Researcher: The target is a bacterial DUF7723 domain-containing protein.

Target sequence: MPDIEAIANAATMIVNGYAFTNTIDGHVKVLNLNAPKSAVVLDSTGRVLETSMDDMEVGIVQDYYRNNREFMEVSHA

Starting binder sequence: MDYKKLIRELLEERGYEDIEIEEEEGKKEFIFTVKAKGYKWRDSNALLARGFMVLQYKNYLQLYIEKQ

Predicted complex (target, then binder):
Amino acid sequence: MPDIEAIANAATMIVNGYAFTNTIDGHVKVLNLNAPKSAVVLDSTGRVLETSMDDMEVGIVQDYYRNNREFMEVSHA
Amino acid sequence: MDYKKLIRELLEERGYEDIEIEEEEGKKEFIFTVKAKGYKWRDSNALLARGFMVLQYKNYLQLYIEKQ
């Protein structure tokens, strides 16, 4: 069981219950906090690298990332 | 509908204090920037139930709701 509260607290942003976390390799890990078996890894452009989400949920998450990508930028703080 | 009052009331019911809310009006939506110290992600469910899109970043929220 992942520690959902720890993941939420460490997330860079949370959009509609999806926690988006920058990883050290420059990717974005996304977890559905309300259904934590649903996760996806995106690259910095929003392409799917790995997923346990169905296609509809992936599309929703990609839209959330694209519309809010400015909050994920780390290099300019 | 007075969304600023609604947002404040929902957050106050959940124990948040010193809430600051700034409203912006876009073409198709109202946008609210809300500062609520110690905000917990589960409390977003109350906002989602009222039709808001909820972005949480650090110690603030951006809330969006479409104009009717």

Modeller: All structures and outcomes here are computed predictions, with no laboratory measurement behind them.

Researcher: The first trial is Leu55Ile, in the binder's third strand, where leucine rests against the target's Val15, Asn68 and Phe71. What happens?

Modeller: It ranks worse than the start, which remains the parent, the best design so far. Isoleucine keeps only the Val15 contact, although binder Tyr57 gains one with target Met13. Branching nearer the backbone may leave it poorly shaped to reach the target's helix.

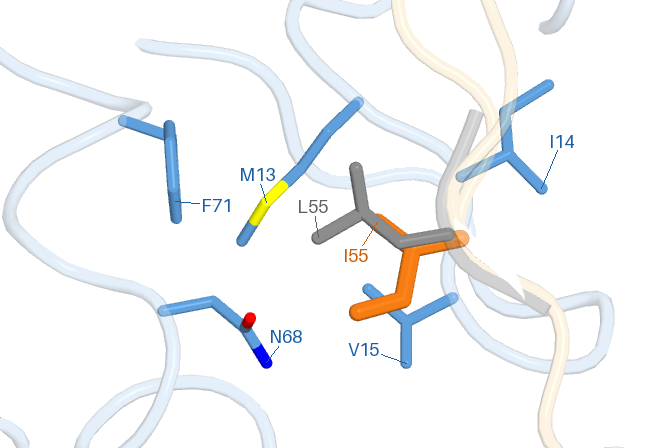
Leu55Ile is shown beside target Val15, Asn68 and Phe71, with the old side chain gray, the new one orange and target residues blue. Throughout, dashed lines are the polar contacts of just the one model drawn; the discussion ignores those that don't recur across predictions.

Researcher: What about Leu55Met, replacing that same leucine?

Modeller: Predicted affinity decreases sharply, and the binder cannot be placed reliably. Methionine is also hydrophobic, but longer and more flexible, so shape probably matters here.

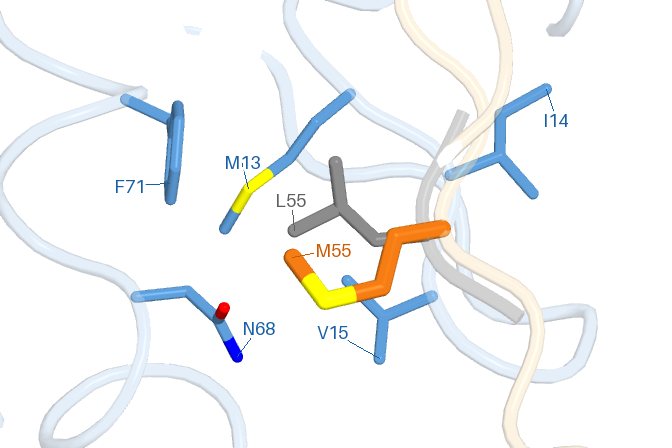
Leu55Met is shown near target Val15, Asn68 and Phe71.

Researcher: Next door, binder Val54 hydrogen-bonds through its backbone to target Asn16. How does Val54Glu fare?

Modeller: It is predicted to bind worse, and its position on the target is uncertain. Glutamate has the same backbone groups, so its charge or weaker preference for strands may be responsible.

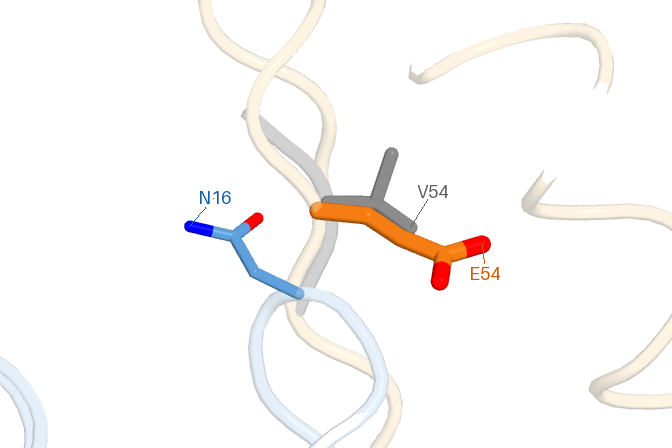
Val54Glu is shown with target Asn16.

Researcher: Trp41, in the binder's second helix, lies against target Ile4, Ala8, Ile14, Leu33 and Asn34 and hydrogen-bonds to Glu5. What does Trp41Lys do?

Modeller: The swap is predicted to be very damaging, and no dependable complex emerges. A slim, charged chain is probably a poor substitute for a broad ring on this largely hydrophobic patch.

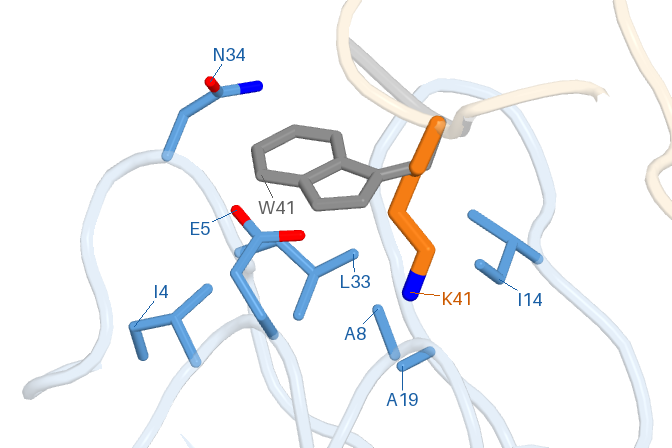
Trp41Lys is laid onto the parent's pose, among target Ile4, Glu5, Ala8, Ile14, Leu33 and Asn34.

Researcher: Asn45, in the same binder helix, only grazes target Asn34. And Asn45Asp?

Modeller: It ranks far worse, with no trustworthy placement. So slight a contact doesn't explain the drop, though a negative charge may be costly this close to the interface.

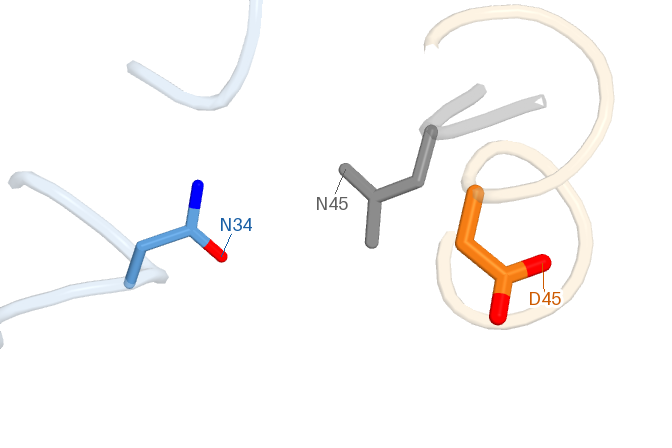
Asn45Asp is shown beside target Asn34.

Researcher: Gln56Ile alters a binder strand residue that touches target Ile14 and pairs with its backbone. Does the ranking move?

Modeller: It stays about the same, and the parent is kept. Isoleucine preserves both the packing and the hydrogen bond, suggesting that glutamine's side-chain amide is dispensable.

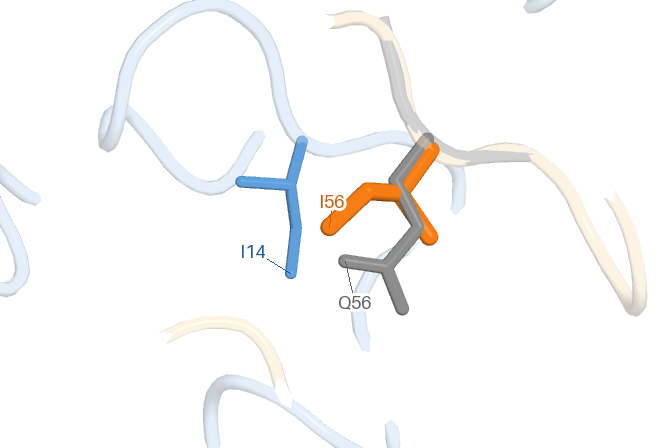
Gln56Ile is shown with target Ile14.

Researcher: How about Trp41Ser, at the binder ring covering the patch around target Ile4 and Leu33?

Modeller: That is expected to reduce affinity greatly, and the binding arrangement is unresolved. Small, polar serine presumably leaves the patch uncovered.

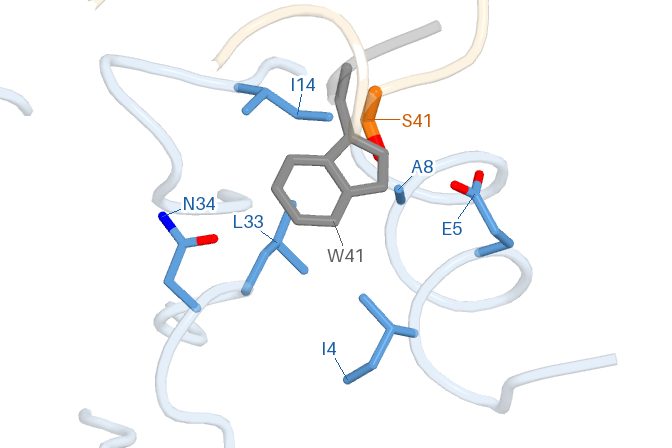
Trp41Ser is shown among target Ile4, Glu5, Ala8, Ile14, Leu33 and Asn34.

Researcher: Back at the binder glutamine paired with target Ile14, what comes of Gln56Lys?

Modeller: Predicted affinity decreases. Lysine retains the Ile14 packing and backbone bond, but binder Trp41 loses its hydrogen bond to target Glu5. The added charge may disturb that neighbouring part of the interface.

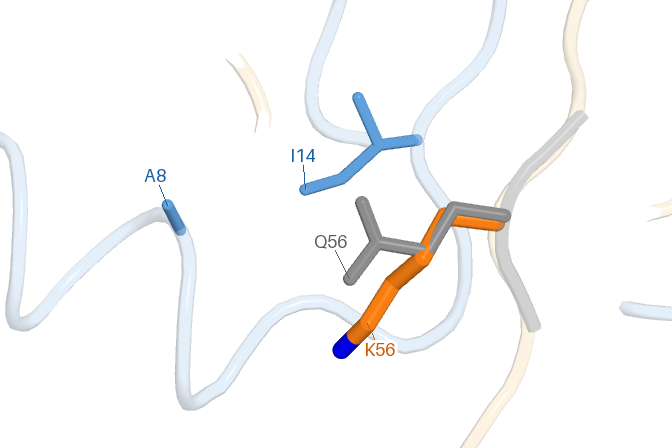
Gln56Lys is shown near target Ala8 and Ile14.

Researcher: Binder Tyr57, in the loop after the third strand, contacts target Thr12 and Phe71. What does Tyr57Leu give?

Modeller: It is predicted to bind better and becomes the parent. Leucine keeps Phe71 and trades Thr12 for target Met13. Binder Leu55 also picks up Met13, while leaving target Val15 and Asn68. A smaller, nonpolar side chain may settle more comfortably against the methionine and phenylalanine.

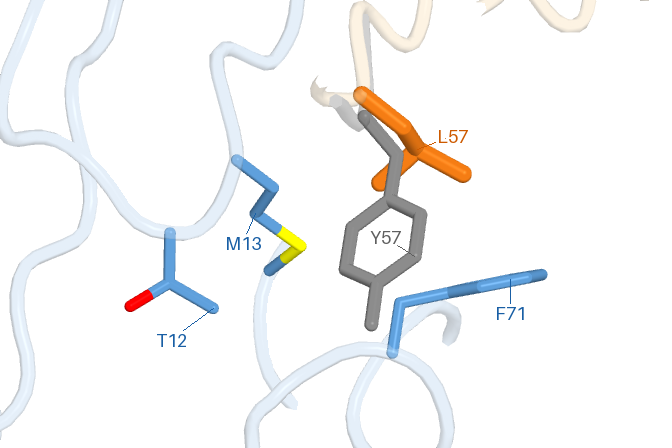
Tyr57Leu is shown with target Thr12, Met13 and Phe71.

Researcher: With Leu57 carried forward, the next trial is Met53Asp, where the binder's strand methionine leans on target Asn16. How does it compare?

Modeller: It ranks far below the parent and yields no convincing complex. Aspartate is short, charged and poorly suited to strands, and any of these could contribute.

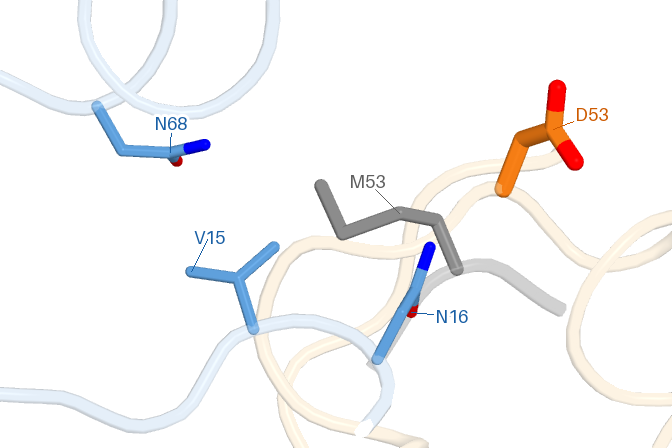
Met53Asp is laid onto the parent's pose, near target Val15, Asn16 and Asn68.

Researcher: And Met53Ser, an uncharged replacement at that Asn16 contact?

Modeller: This too is predicted to bind far worse, again without a reliable placement. Charge alone therefore cannot explain both results, and the position probably needs nonpolar bulk.

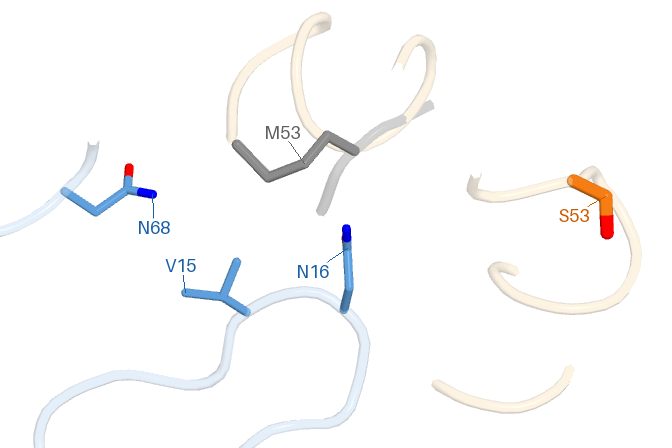
Met53Ser is overlaid on the parent's pose, beside target Val15, Asn16 and Asn68.

Researcher: Binder Leu55 now touches target Met13 and Phe71. What is the effect of Leu55Trp?

Modeller: Predicted affinity decreases steeply, and how the chains meet becomes unclear. The rigid double ring is probably too large for this space.

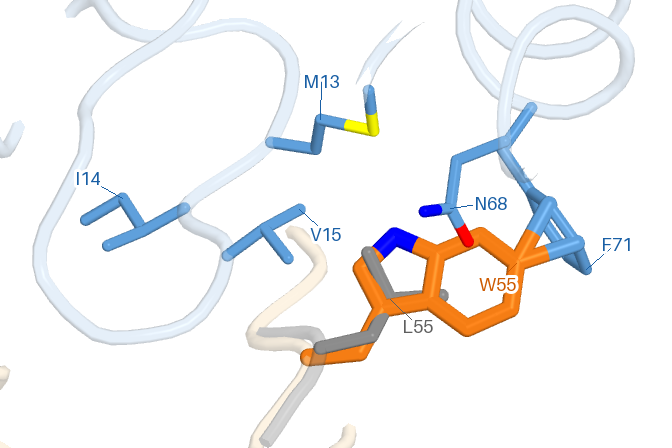
Leu55Trp is shown among target Met13, Val15 and Phe71.

Researcher: Arg42, on the binder's second helix, forms a salt bridge with target Glu5. What about Arg42Lys?

Modeller: It is predicted to be tolerated, ranking about level, so arginine stays. Lysine makes no lasting contact with the target, which suggests the bridge adds little, as is common when water competes for charged groups.

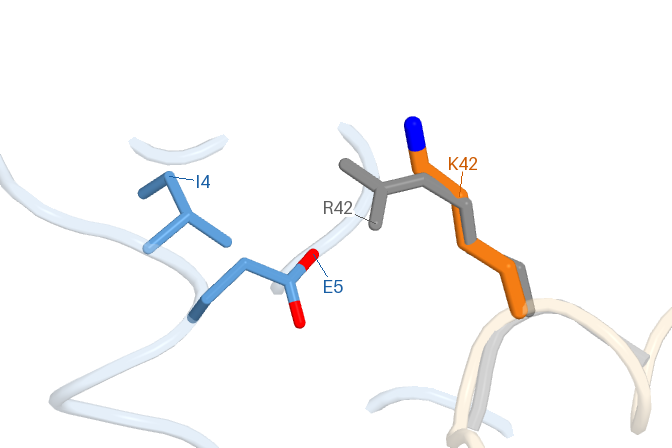
Arg42Lys is shown near target Ile4 and Glu5.

Researcher: How does Leu55Val do, at the binder leucine facing target Met13 and Phe71?

Modeller: It is expected to enhance affinity greatly, and joins Leu57 in the parent. Valine holds those contacts and adds target Val15. Binder Trp41 gains packing against target Ile14, and binder Met53 against Val15, though binder Val54 loses a hydrogen bond to target Asn16. Valine's compactness may let the strands fit more closely. Branching alone seems insufficient, since isoleucine ranks worse than leucine, albeit in the Tyr57 background.

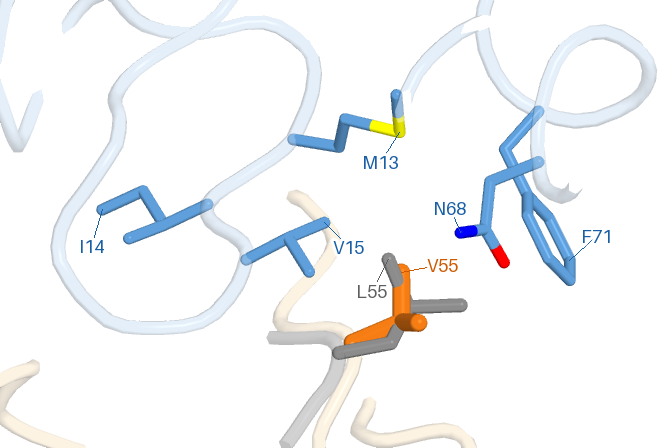
Leu55Val is shown with target Met13, Val15 and Phe71.

Researcher: In this parent, Leu48 of the binder's second helix just brushes target Asn16. What follows from Leu48Ile?

Modeller: Predicted affinity increases, and the swap is kept alongside Val55 and Leu57. Isoleucine sits more fully against Asn16, and binder Val54 regains its lost hydrogen bond. The Trp41 and Met53 contacts just gained disappear, as does a hydrogen bond from binder Lys58 to the backbone of target Ala10. A better fit around Asn16 may outweigh those losses.

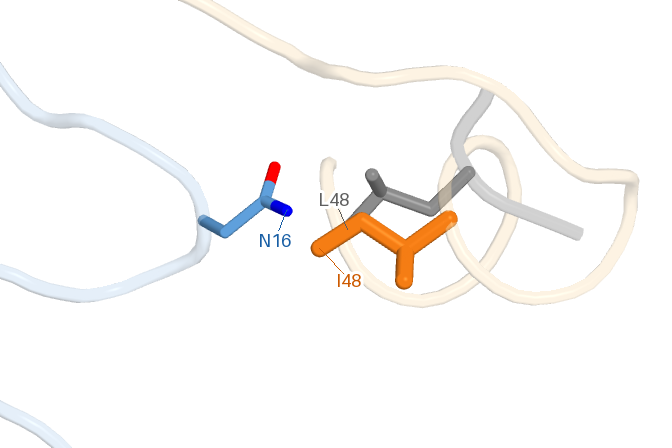
Leu48Ile is shown beside target Asn16.

Researcher: Binder Met53 now rests on target Tyr64. Does Met53Phe change things?

Modeller: It ranks about the same, so methionine remains. The ring reaches target Val15 and Asn16 as well as Tyr64, while binder Val55 loses target Met13. Another large hydrophobic residue apparently serves, but broader contact brings no clear gain.

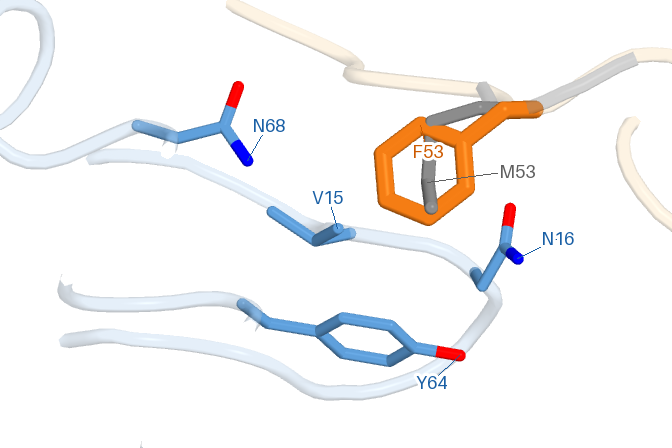
Met53Phe is shown among target Val15, Asn16, Tyr64 and Asn68.

Researcher: What about Val54Ala, where the binder's backbone bonds to target Asn16?

Modeller: Predicted affinity is essentially unchanged, and the parent stands. The bonds persist, binder Met53 gains target Val15, and binder Lys58 bonds to the backbone of target Ala11. This position seems to work mainly through its backbone, though the glutamate result suggests limits on the side chain.

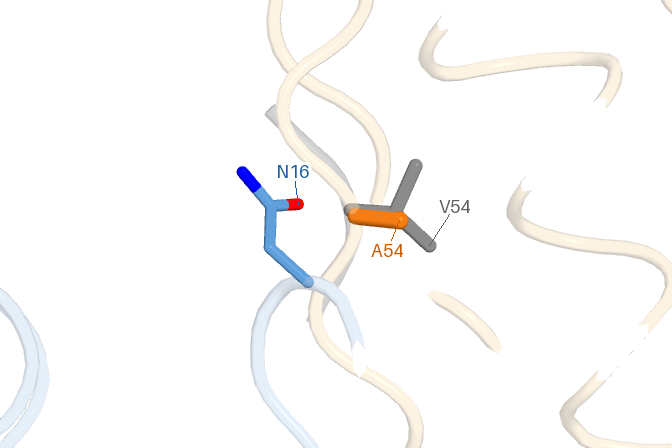
Val54Ala is shown with target Asn16.

Researcher: Binder Trp41 currently covers target Ile4, Ala8, Leu33 and Asn34. How does Trp41Met rank?

Modeller: Far worse. Methionine meets only Ile14 and Leu33 on the target. Hydrophobic character without the ring's breadth is probably not enough.

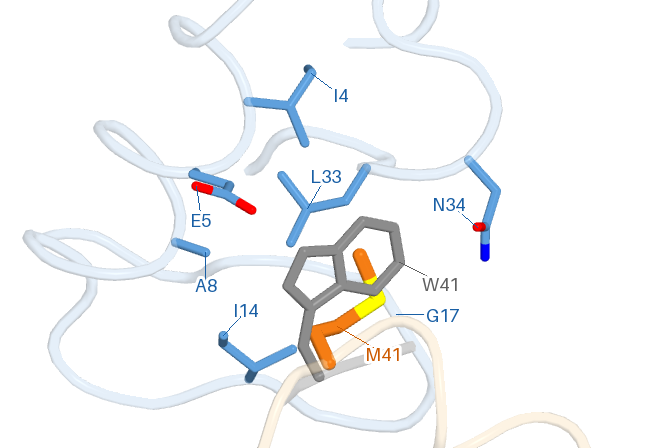
Trp41Met is shown among target Ile4, Ala8, Ile14, Leu33 and Asn34.

Researcher: And Trp41Ser, replacing that same ring in the present parent?

Modeller: It is again predicted to be severely damaging. Serine only skims target Glu5, Ala8, Ile14 and Leu33, and binder Val55 loses target Met13. The gains elsewhere apparently cannot make up for the missing ring.

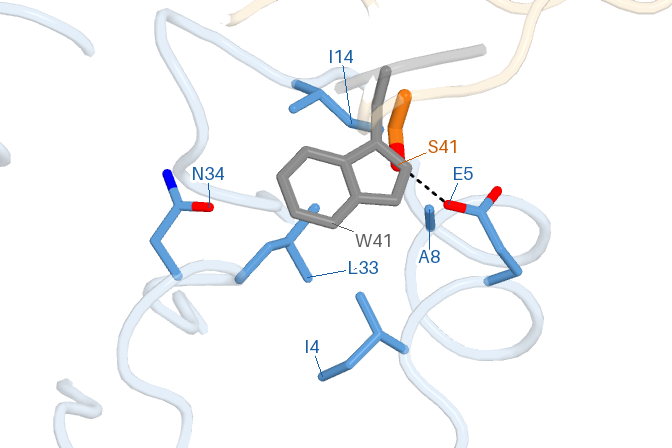
Trp41Ser is shown near target Glu5, Ala8, Ile14 and Leu33.

Researcher: Which design ranks best overall?

Modeller: Leu48Ile/Leu55Val/Tyr57Leu, which ranks far better than the start and has a confidently predicted interface.

Its sequence: MDYKKLIRELLEERGYEDIEIEEEEGKKEFIFTVKAKGYKWRDSNALIARGFMVVQLKNYLQLYIEKQ

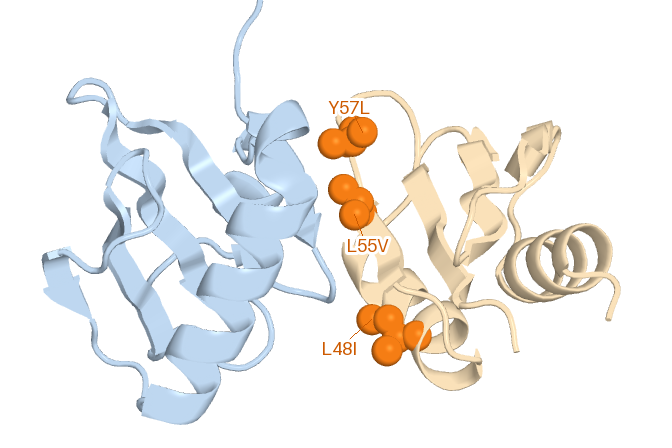
The whole complex is shown with the target pale blue, the binder pale orange and the side chains of Leu48Ile/Leu55Val/Tyr57Leu as orange spheres.

Researcher: What does this target want from a binder?

Modeller: The predictions favor a strand whose backbone, at binder positions 54 and 56, pairs with target Asn16 and Ile14, together with a broad tryptophan at 41 over target Ile4, Ala8, Leu33 and Asn34. Around these they favor hydrophobic side chains of particular shapes: compact valine at 55 against target Met13, Val15 and Phe71, leucine at 57 against Met13 and Phe71, isoleucine at 48 against Asn16, and methionine or phenylalanine at 53 near target Tyr64.

On the binder, lysine at 42, alanine at 54 and isoleucine at 56 are predicted to be tolerated. The predictions argue against replacing Trp41, putting long or bulky residues at 55 or small polar ones at 53, and introducing aspartate at 45, glutamate at 54 or lysine at 56.